# Side-chain preferences of a minibinder against a DUF2203 protein

The surface covered by the binder was mostly helical, with aliphatic and aromatic side chains set among polar ones, and extended onto a short strand and loop. It belonged to a DUF2203 domain-containing protein from Chloroflexota. All structures and binding outcomes described here were computational predictions, and none was measured experimentally.

Target sequence: MQARYYTVEEANALLPSLRSVVKELLEARQRIVDAQPELWPTLEKAVGNGGSRKAGAVLADFEKIQRAVKAIEGLGLQLKDINTGLIDFLSERDGREVYLCWRFDEPRVAHWHDLDAGFAGRQPL

Starting binder sequence: MLTRAERIRRFRRFWRRNLRQIEQAIEDVKTDGRLSRAERRRKLRILGAMRRVTRTILASRSN

A model of the two together, with the target as the first chain:
Amino acid sequence: MQARYYTVEEANALLPSLRSVVKELLEARQRIVDAQPELWPTLEKAVGNGGSRKAGAVLADFEKIQRAVKAIEGLGLQLKDINTGLIDFLSERDGREVYLCWRFDEPRVAHWHDLDAGFAGRQPL
Amino acid sequence: MLTRAERIRRFRRFWRRNLRQIEQAIEDVKTDGRLSRAERRRKLRILGAMRRVTRTILASRSN
Repeated sequence: MQARYYTVEEANALLPSLRSVVKELLEARQRIVDAQPELWPTLEKAVGNGGSRKAGAVLADFEKIQRAVKAIEGLGLQLKDINTGLIDFLSERDGREVYLCWRFDEPRVAHWHDLDAGFAGRQPL
Repeated sequence: MLTRAERIRRFRRFWRRNLRQIEQAIEDVKTDGRLSRAERRRKLRILGAMRRVTRTILASRSN
């Protein structure tokens, strides 16, 4: 596996397409939550050829999440929190490796943290 | 109005219930003698993907 490094400029340039992927992921997750009363009686049938239409739609939403996660990982990014859309970009700052840190509700990549510090330890750029 | 801790607990309860249902469905498929080999393989692949997504959701630290 080959690490992909991002500058601040590269990370921000990626945001329009990344935001689209993460938005679709978060929306699919919410549809699964909203459909929960109809999951339980037909889940086994939903994965076969005889499930309800709502169970089939829920399966499609699971597939959308899986594809989104794979797309994010394929860009060399780390999806640190699927529930808020928290993404880390591997980067370099002052000769050492750091993460650039972005959450879906933020308009830009504007924070960084050391590899072991996480979201709680992030600092403005 | 729910507290942050209560929202987290309800979120995790929902997805843990979902995970248990997926795991039960997997076991049912494994032990159902009426399924063909091809149908069993297909169902397990789909359910396995659903299990993996659900585990990813539960492993996240936010509400």

The 63-residue binder met this surface with two helices and a terminal loop. Each candidate was made from, and compared with, the best design up to that point, called the working design.

## Arginine 52 to phenylalanine

Arg52, in the binder's second helix, only grazed target Gln66. Phenylalanine was predicted to be helpful, and this candidate became the working design. The ring lay against target Gln66 and Val69, while binder Phe14 gained contact with target Leu39. A flat, nonpolar face probably covered this patch better than a flexible, charged chain.

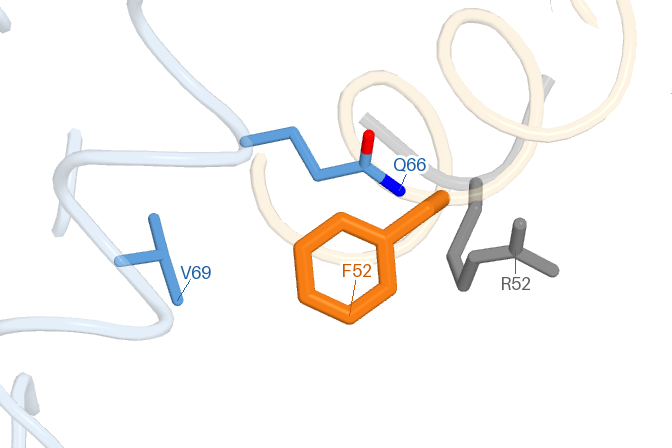
Arginine 52 to phenylalanine beside target Gln66 and Val69, with the old side chain gray, the new one orange and target residues blue. Dashes in these pictures mark polar contacts in a single prediction; the text counts only contacts that most of the models share.

## Phenylalanine 52 to histidine

Binder Phe52, resting on target Gln66 and Val69, was exchanged for histidine. Predicted affinity was lower, and phenylalanine stayed. His52 merely brushed Gln66, although binder Ser60 gained contact with target Ile82. The smaller, more polar ring seemed a poor partner for valine.

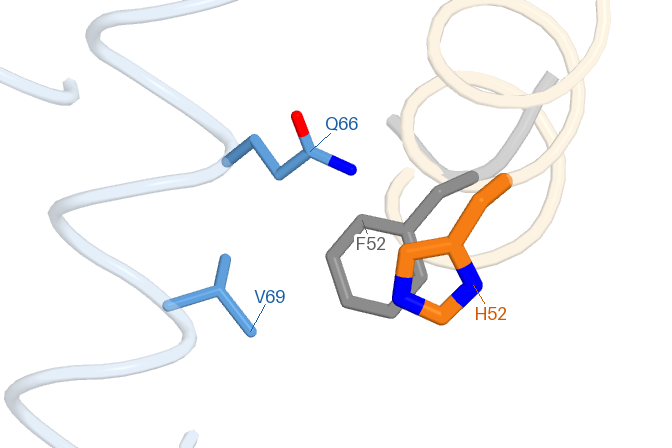
Phenylalanine 52 to histidine, with target Gln66 and Val69.

## Phenylalanine 52 to lysine

Lysine replaced the same binder ring over target Gln66 and Val69. The modelled interface deteriorated, and the edit was dropped. Lys52 scarcely reached Gln66, binder Ala25 lost target Trp40, and binder Arg42 lost its hydrogen bond to target Val47. Like arginine, lysine apparently left the patch poorly covered.

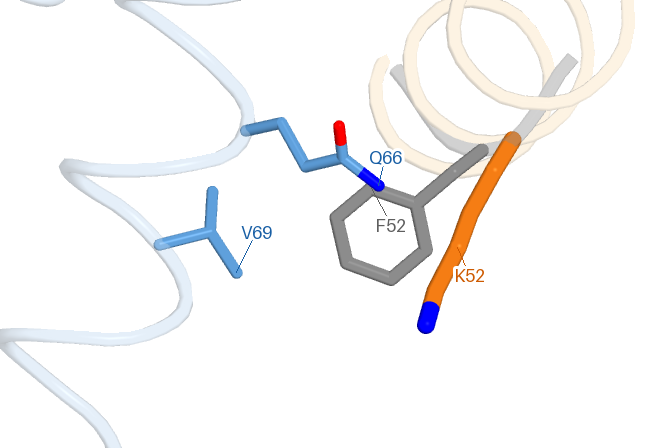
Phenylalanine 52 to lysine, with target Gln66 and Val69.

## Arginine 42 to tyrosine

Arg42, in the binder's second helix, hydrogen-bonded to the backbone of target Val47. Tyrosine was predicted to be harmless but offered no clear gain, so arginine remained. Tyr42 made no consistent target contact, suggesting that this hydrogen bond contributed little.

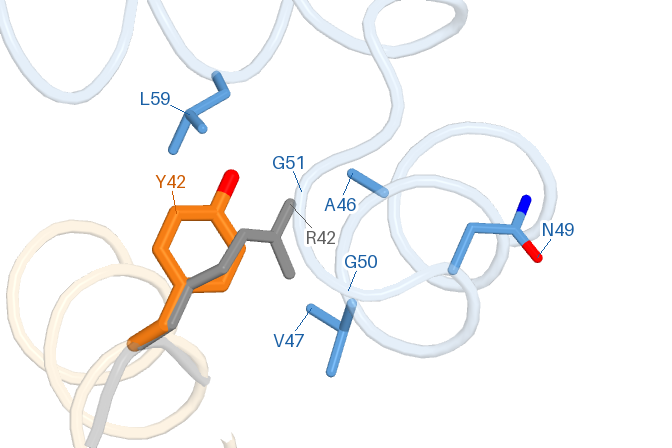
Arginine 42 to tyrosine, with target Ala46, Val47, Asn49, Gly50, Gly51 and Leu59.

## Phenylalanine 52 to leucine

This candidate put leucine where binder Phe52 met target Gln66 and Val69. Predicted affinity was far lower, and the working design stood. The binder could not be placed reliably, so no new contacts could be assigned. Hydrophobicity alone appeared insufficient at this position.

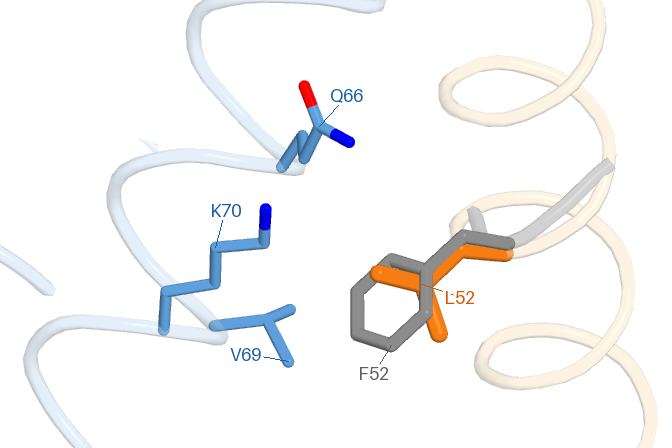
Phenylalanine 52 to leucine, with target Gln66, Val69 and Lys70.

## Lysine 43 to methionine

Lys43, in the binder's second helix, leaned against target Val47. Methionine was predicted to be harmful and was not kept. Met43 still touched Val47, so the contacts did not explain the result.

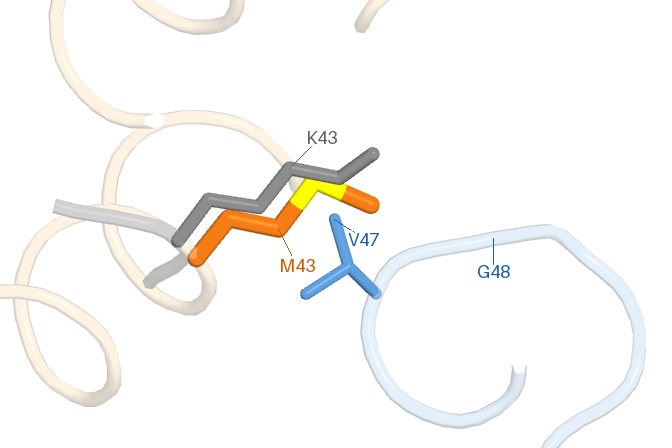
Lysine 43 to methionine, with target Val47 and Gly48.

## Alanine 25 to phenylalanine

Ala25, in the binder's first helix, touched target Trp40. With phenylalanine there, predicted affinity was essentially unchanged, and alanine was retained. Phe25 reached target Glu44 and Val47 as well as Trp40, but the wider contact brought no evident benefit.

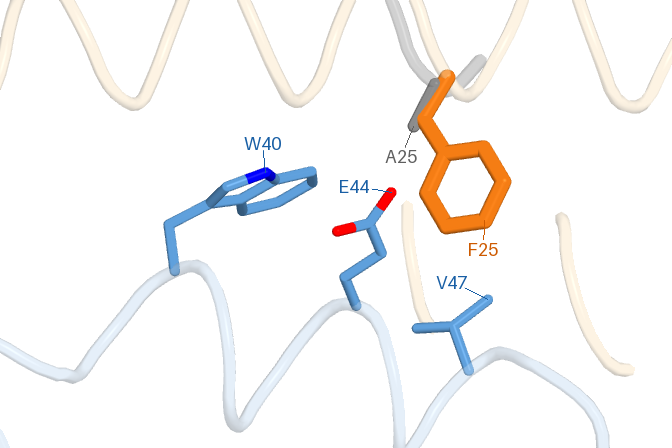
Alanine 25 to phenylalanine, with target Trp40, Glu44 and Val47.

## Methionine 50 to proline

Met50, in the binder's second helix, lay against target Leu43, Leu59 and Phe62. The modelled interface improved with proline, which entered the working design. Pro50 kept only Phe62, but binder Lys43 gained a hydrogen bond to the backbone of target Val47, and binder Ile46 gained contacts with target Ala46 and Val47. Proline usually disturbs helices, yet here its compact ring may have let neighbouring residues settle closer to the target.

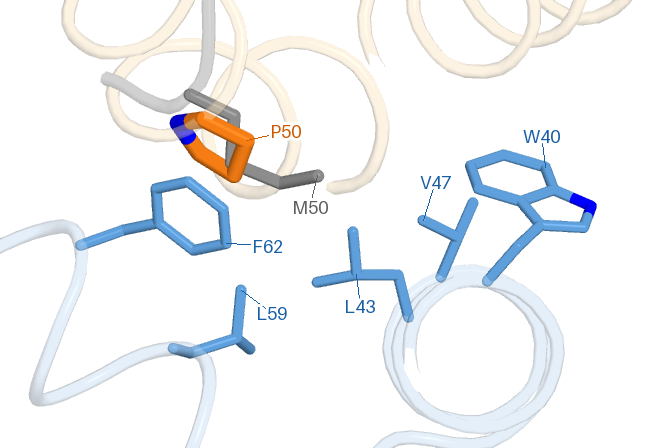
Methionine 50 to proline, with target Trp40, Leu43, Val47, Leu59 and Phe62.

## Threonine 56 to valine and arginine 61 to proline

Valine replaced Thr56 in the binder's second helix, and proline replaced Arg61 in its terminal loop. The old residues had made only glancing contact with target Ile82 and Lys80, respectively. Predicted affinity was higher, and both edits were carried forward.

Val56 sat against Ile82 and Pro61 against target Asp81, to which binder Ser62 gained hydrogen bonds. Binder Trp15 traded target Val33 for Leu39. Valine may have offered isoleucine a better nonpolar partner, and proline may have steadied the loop, but neither edit was tested alone.

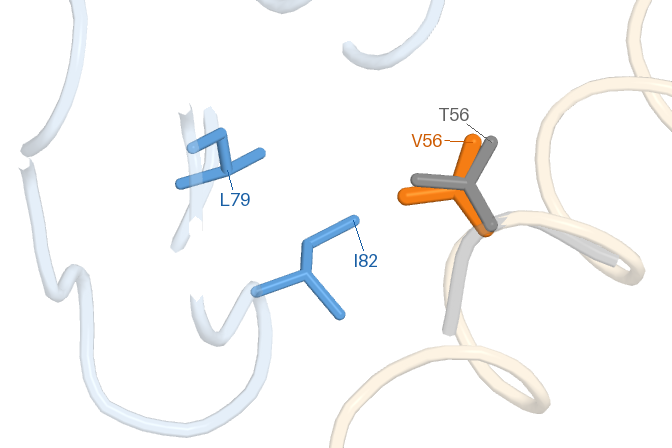
Threonine 56 to valine, with target Leu79 and Ile82.

## Asparagine 63 to isoleucine

The binder's terminal residue, Asn63, lightly brushed target Asn83. Isoleucine was predicted to be harmless, without any advantage, and was not adopted. Its contact with Asn83 was equally faint, as might be expected at the edge of an interface.

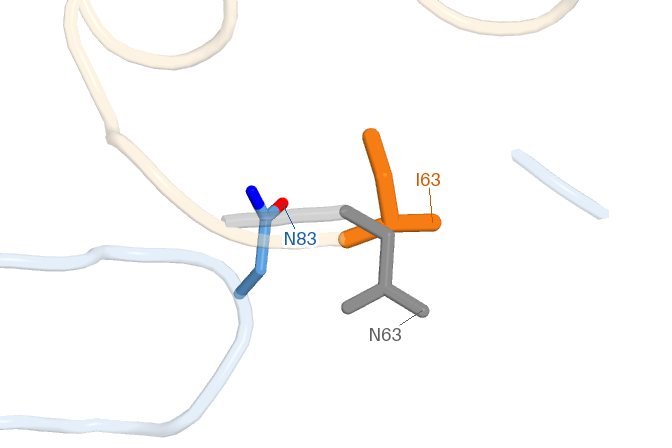
Asparagine 63 to isoleucine, with target Asn83.

## Phenylalanine 52 to tryptophan

Binder Phe52, by now touching target Lys70 as well as Gln66 and Val69, was changed to tryptophan. The edit was predicted to be very harmful and was discarded. No dependable binding arrangement emerged. The double ring may have been too large, though no contacts were available to support that reading.

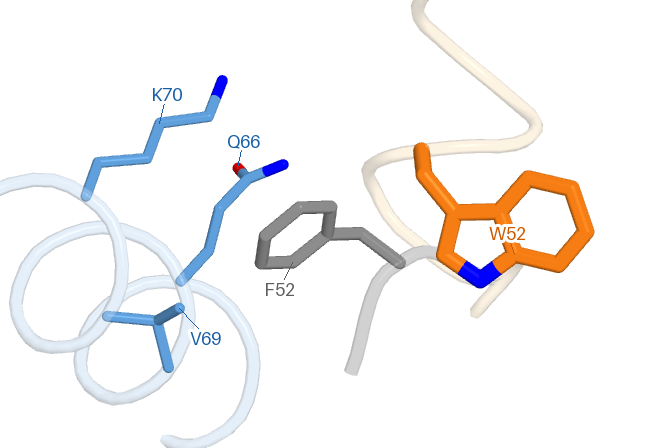
Phenylalanine 52 to tryptophan, superimposed on the earlier design's pose, with target Gln66, Val69 and Lys70.

## Alanine 49 to leucine

Ala49, in the binder's second helix, nestled against target Phe62, Glu63 and Gln66. With leucine, the modelled interface deteriorated sharply, so alanine stayed. Leu49 touched the same residues, but the binder shifted: its Ile22 lost target Trp40, its Pro50 lost a contact it had by then made with target Leu43, and its Trp15 moved from target Leu39 back to Val33. The branched side chain probably acted as a wedge between closely fitted helices.

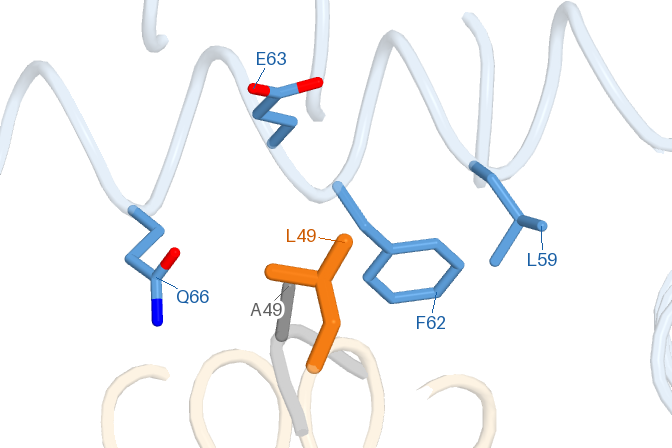
Alanine 49 to leucine, with target Leu59, Phe62, Glu63 and Gln66.

## Alanine 49 to methionine

Methionine was tried where binder Ala49 met target Phe62, Glu63 and Gln66. Predicted affinity was lower, and the candidate was set aside. Met49 kept those partners and added target Leu59. Binder Arg42 gained a hydrogen bond to the backbone of target Gly48, but binder Phe52 lost target Lys70. The added bulk seemed costly, although a flexible chain was perhaps easier to accommodate than leucine.

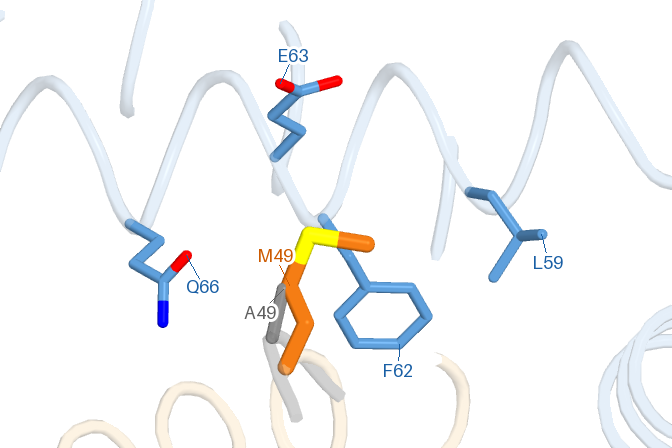
Alanine 49 to methionine, with target Leu59, Phe62, Glu63 and Gln66.

## Alanine 49 to serine

Serine added a hydroxyl where binder Ala49 touched target Phe62, Glu63 and Gln66. This was predicted to be harmful, leaving the working design unchanged. Ser49 remained against Phe62 and Glu63 and hydrogen-bonded to Gln66. That bond may not have repaid the cost of removing a polar group from water.

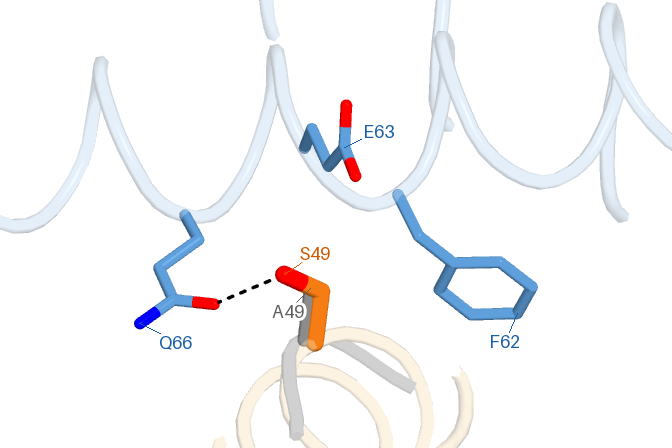
Alanine 49 to serine, with target Phe62, Glu63 and Gln66.

## Phenylalanine 52 to valine

Binder Phe52, spanning target Gln66, Val69 and Lys70, was shortened to valine. The modelled interface deteriorated, and phenylalanine was kept. Val52 only skimmed Gln66, and binder Ser62 lost a hydrogen bond to target Asp81. Valine was probably too short to cover the patch.

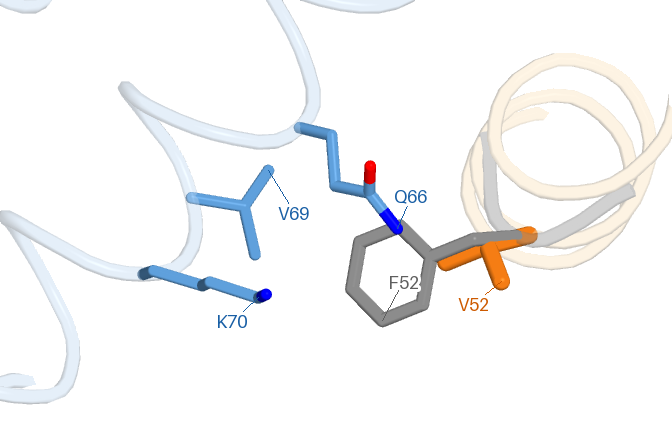
Phenylalanine 52 to valine, with target Gln66, Val69 and Lys70.

## Leucine 47 to isoleucine

Leu47, in the binder's second helix, rested on target Val47. Predicted affinity was lower with isoleucine, which was not retained. Ile47 kept that contact and added target Trp40, so the contacts gave no clear reason for the decline.

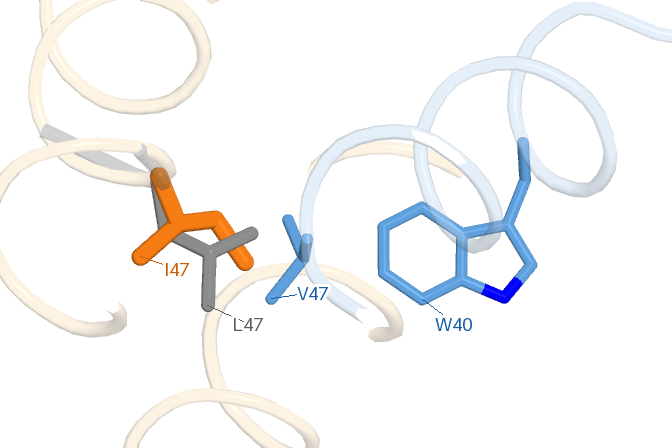
Leucine 47 to isoleucine, with target Trp40 and Val47.

## Asparagine 18 to phenylalanine

Asn18, in the binder's first helix, made marginal contact with target Leu39, Trp40 and Leu43. Phenylalanine was predicted to be helpful and joined the working design. Phe18 engaged those residues fully and also reached target Phe62, probably filling a hydrophobic hollow that the small amide had left open. Binder Phe11 gained target Val33, and binder Trp15 gained packing and a hydrogen bond with target Gln36, while binder Ile22 and Ala25 lost Trp40.

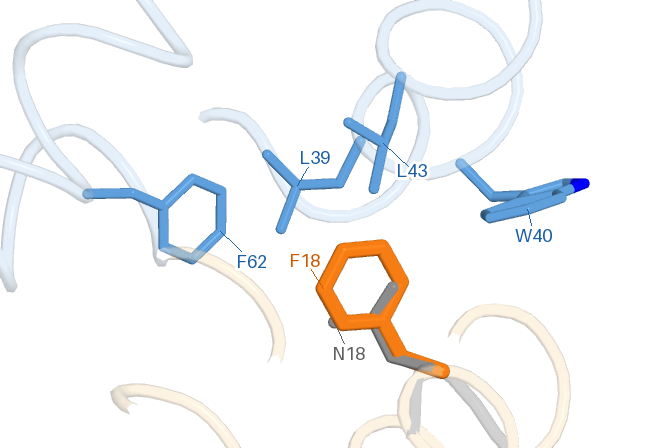
Asparagine 18 to phenylalanine, with target Leu39, Trp40, Leu43 and Phe62.

## The combined edits

The best design overall carried Phe18, Pro50, Phe52, Val56 and Pro61. Its predicted affinity was far higher than that of the starting binder, and its interface was modelled with confidence.

Final binder sequence: MLTRAERIRRFRRFWRRFLRQIEQAIEDVKTDGRLSRAERRRKLRILGAPRFVTRVILASPSN

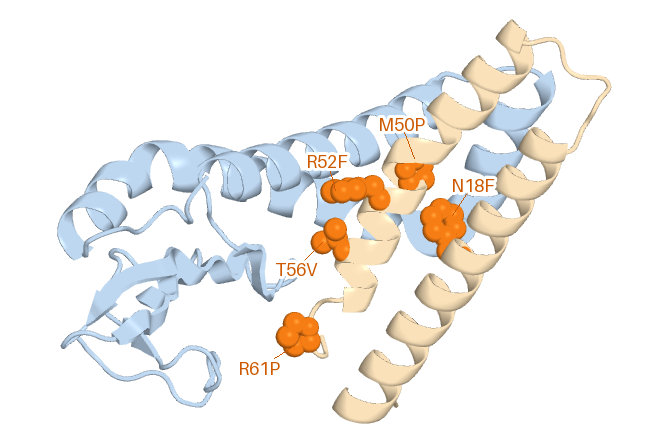
The whole final complex, with the target pale blue, the binder pale orange and side chains that differ from the start as orange spheres.

## What the predictions favoured

Against this target, the predictions favoured nonpolar side chains matched in size to the space available. On the binder's first helix, aromatic residues at 11, 14, 15 and 18 covered the target face running from Ile32 to Leu43, with Trp15 and Phe18 also reaching target Phe62.

On the second helix, position 52 favoured phenylalanine over target Gln66, Val69 and Lys70. Positions 49 and 50, facing target Phe62, favoured compact alanine and proline. Binder Lys43, Ile46 and Leu47 surrounded target Val47, and binder Val53 met target Phe62, Ile65 and Gln66. Near the terminus, binder Val56 and Ile57 covered target Ile82 and binder Pro61 met target Asp81, although the valine and proline were supported only as a pair.

The edits to avoid in the binder were added bulk or a hydroxyl at 49, methionine at 43, isoleucine at 47, and every tested replacement of Phe52, above all leucine and tryptophan. Positions 25, 42 and 63 each tolerated the substitution tried, without predicted gain.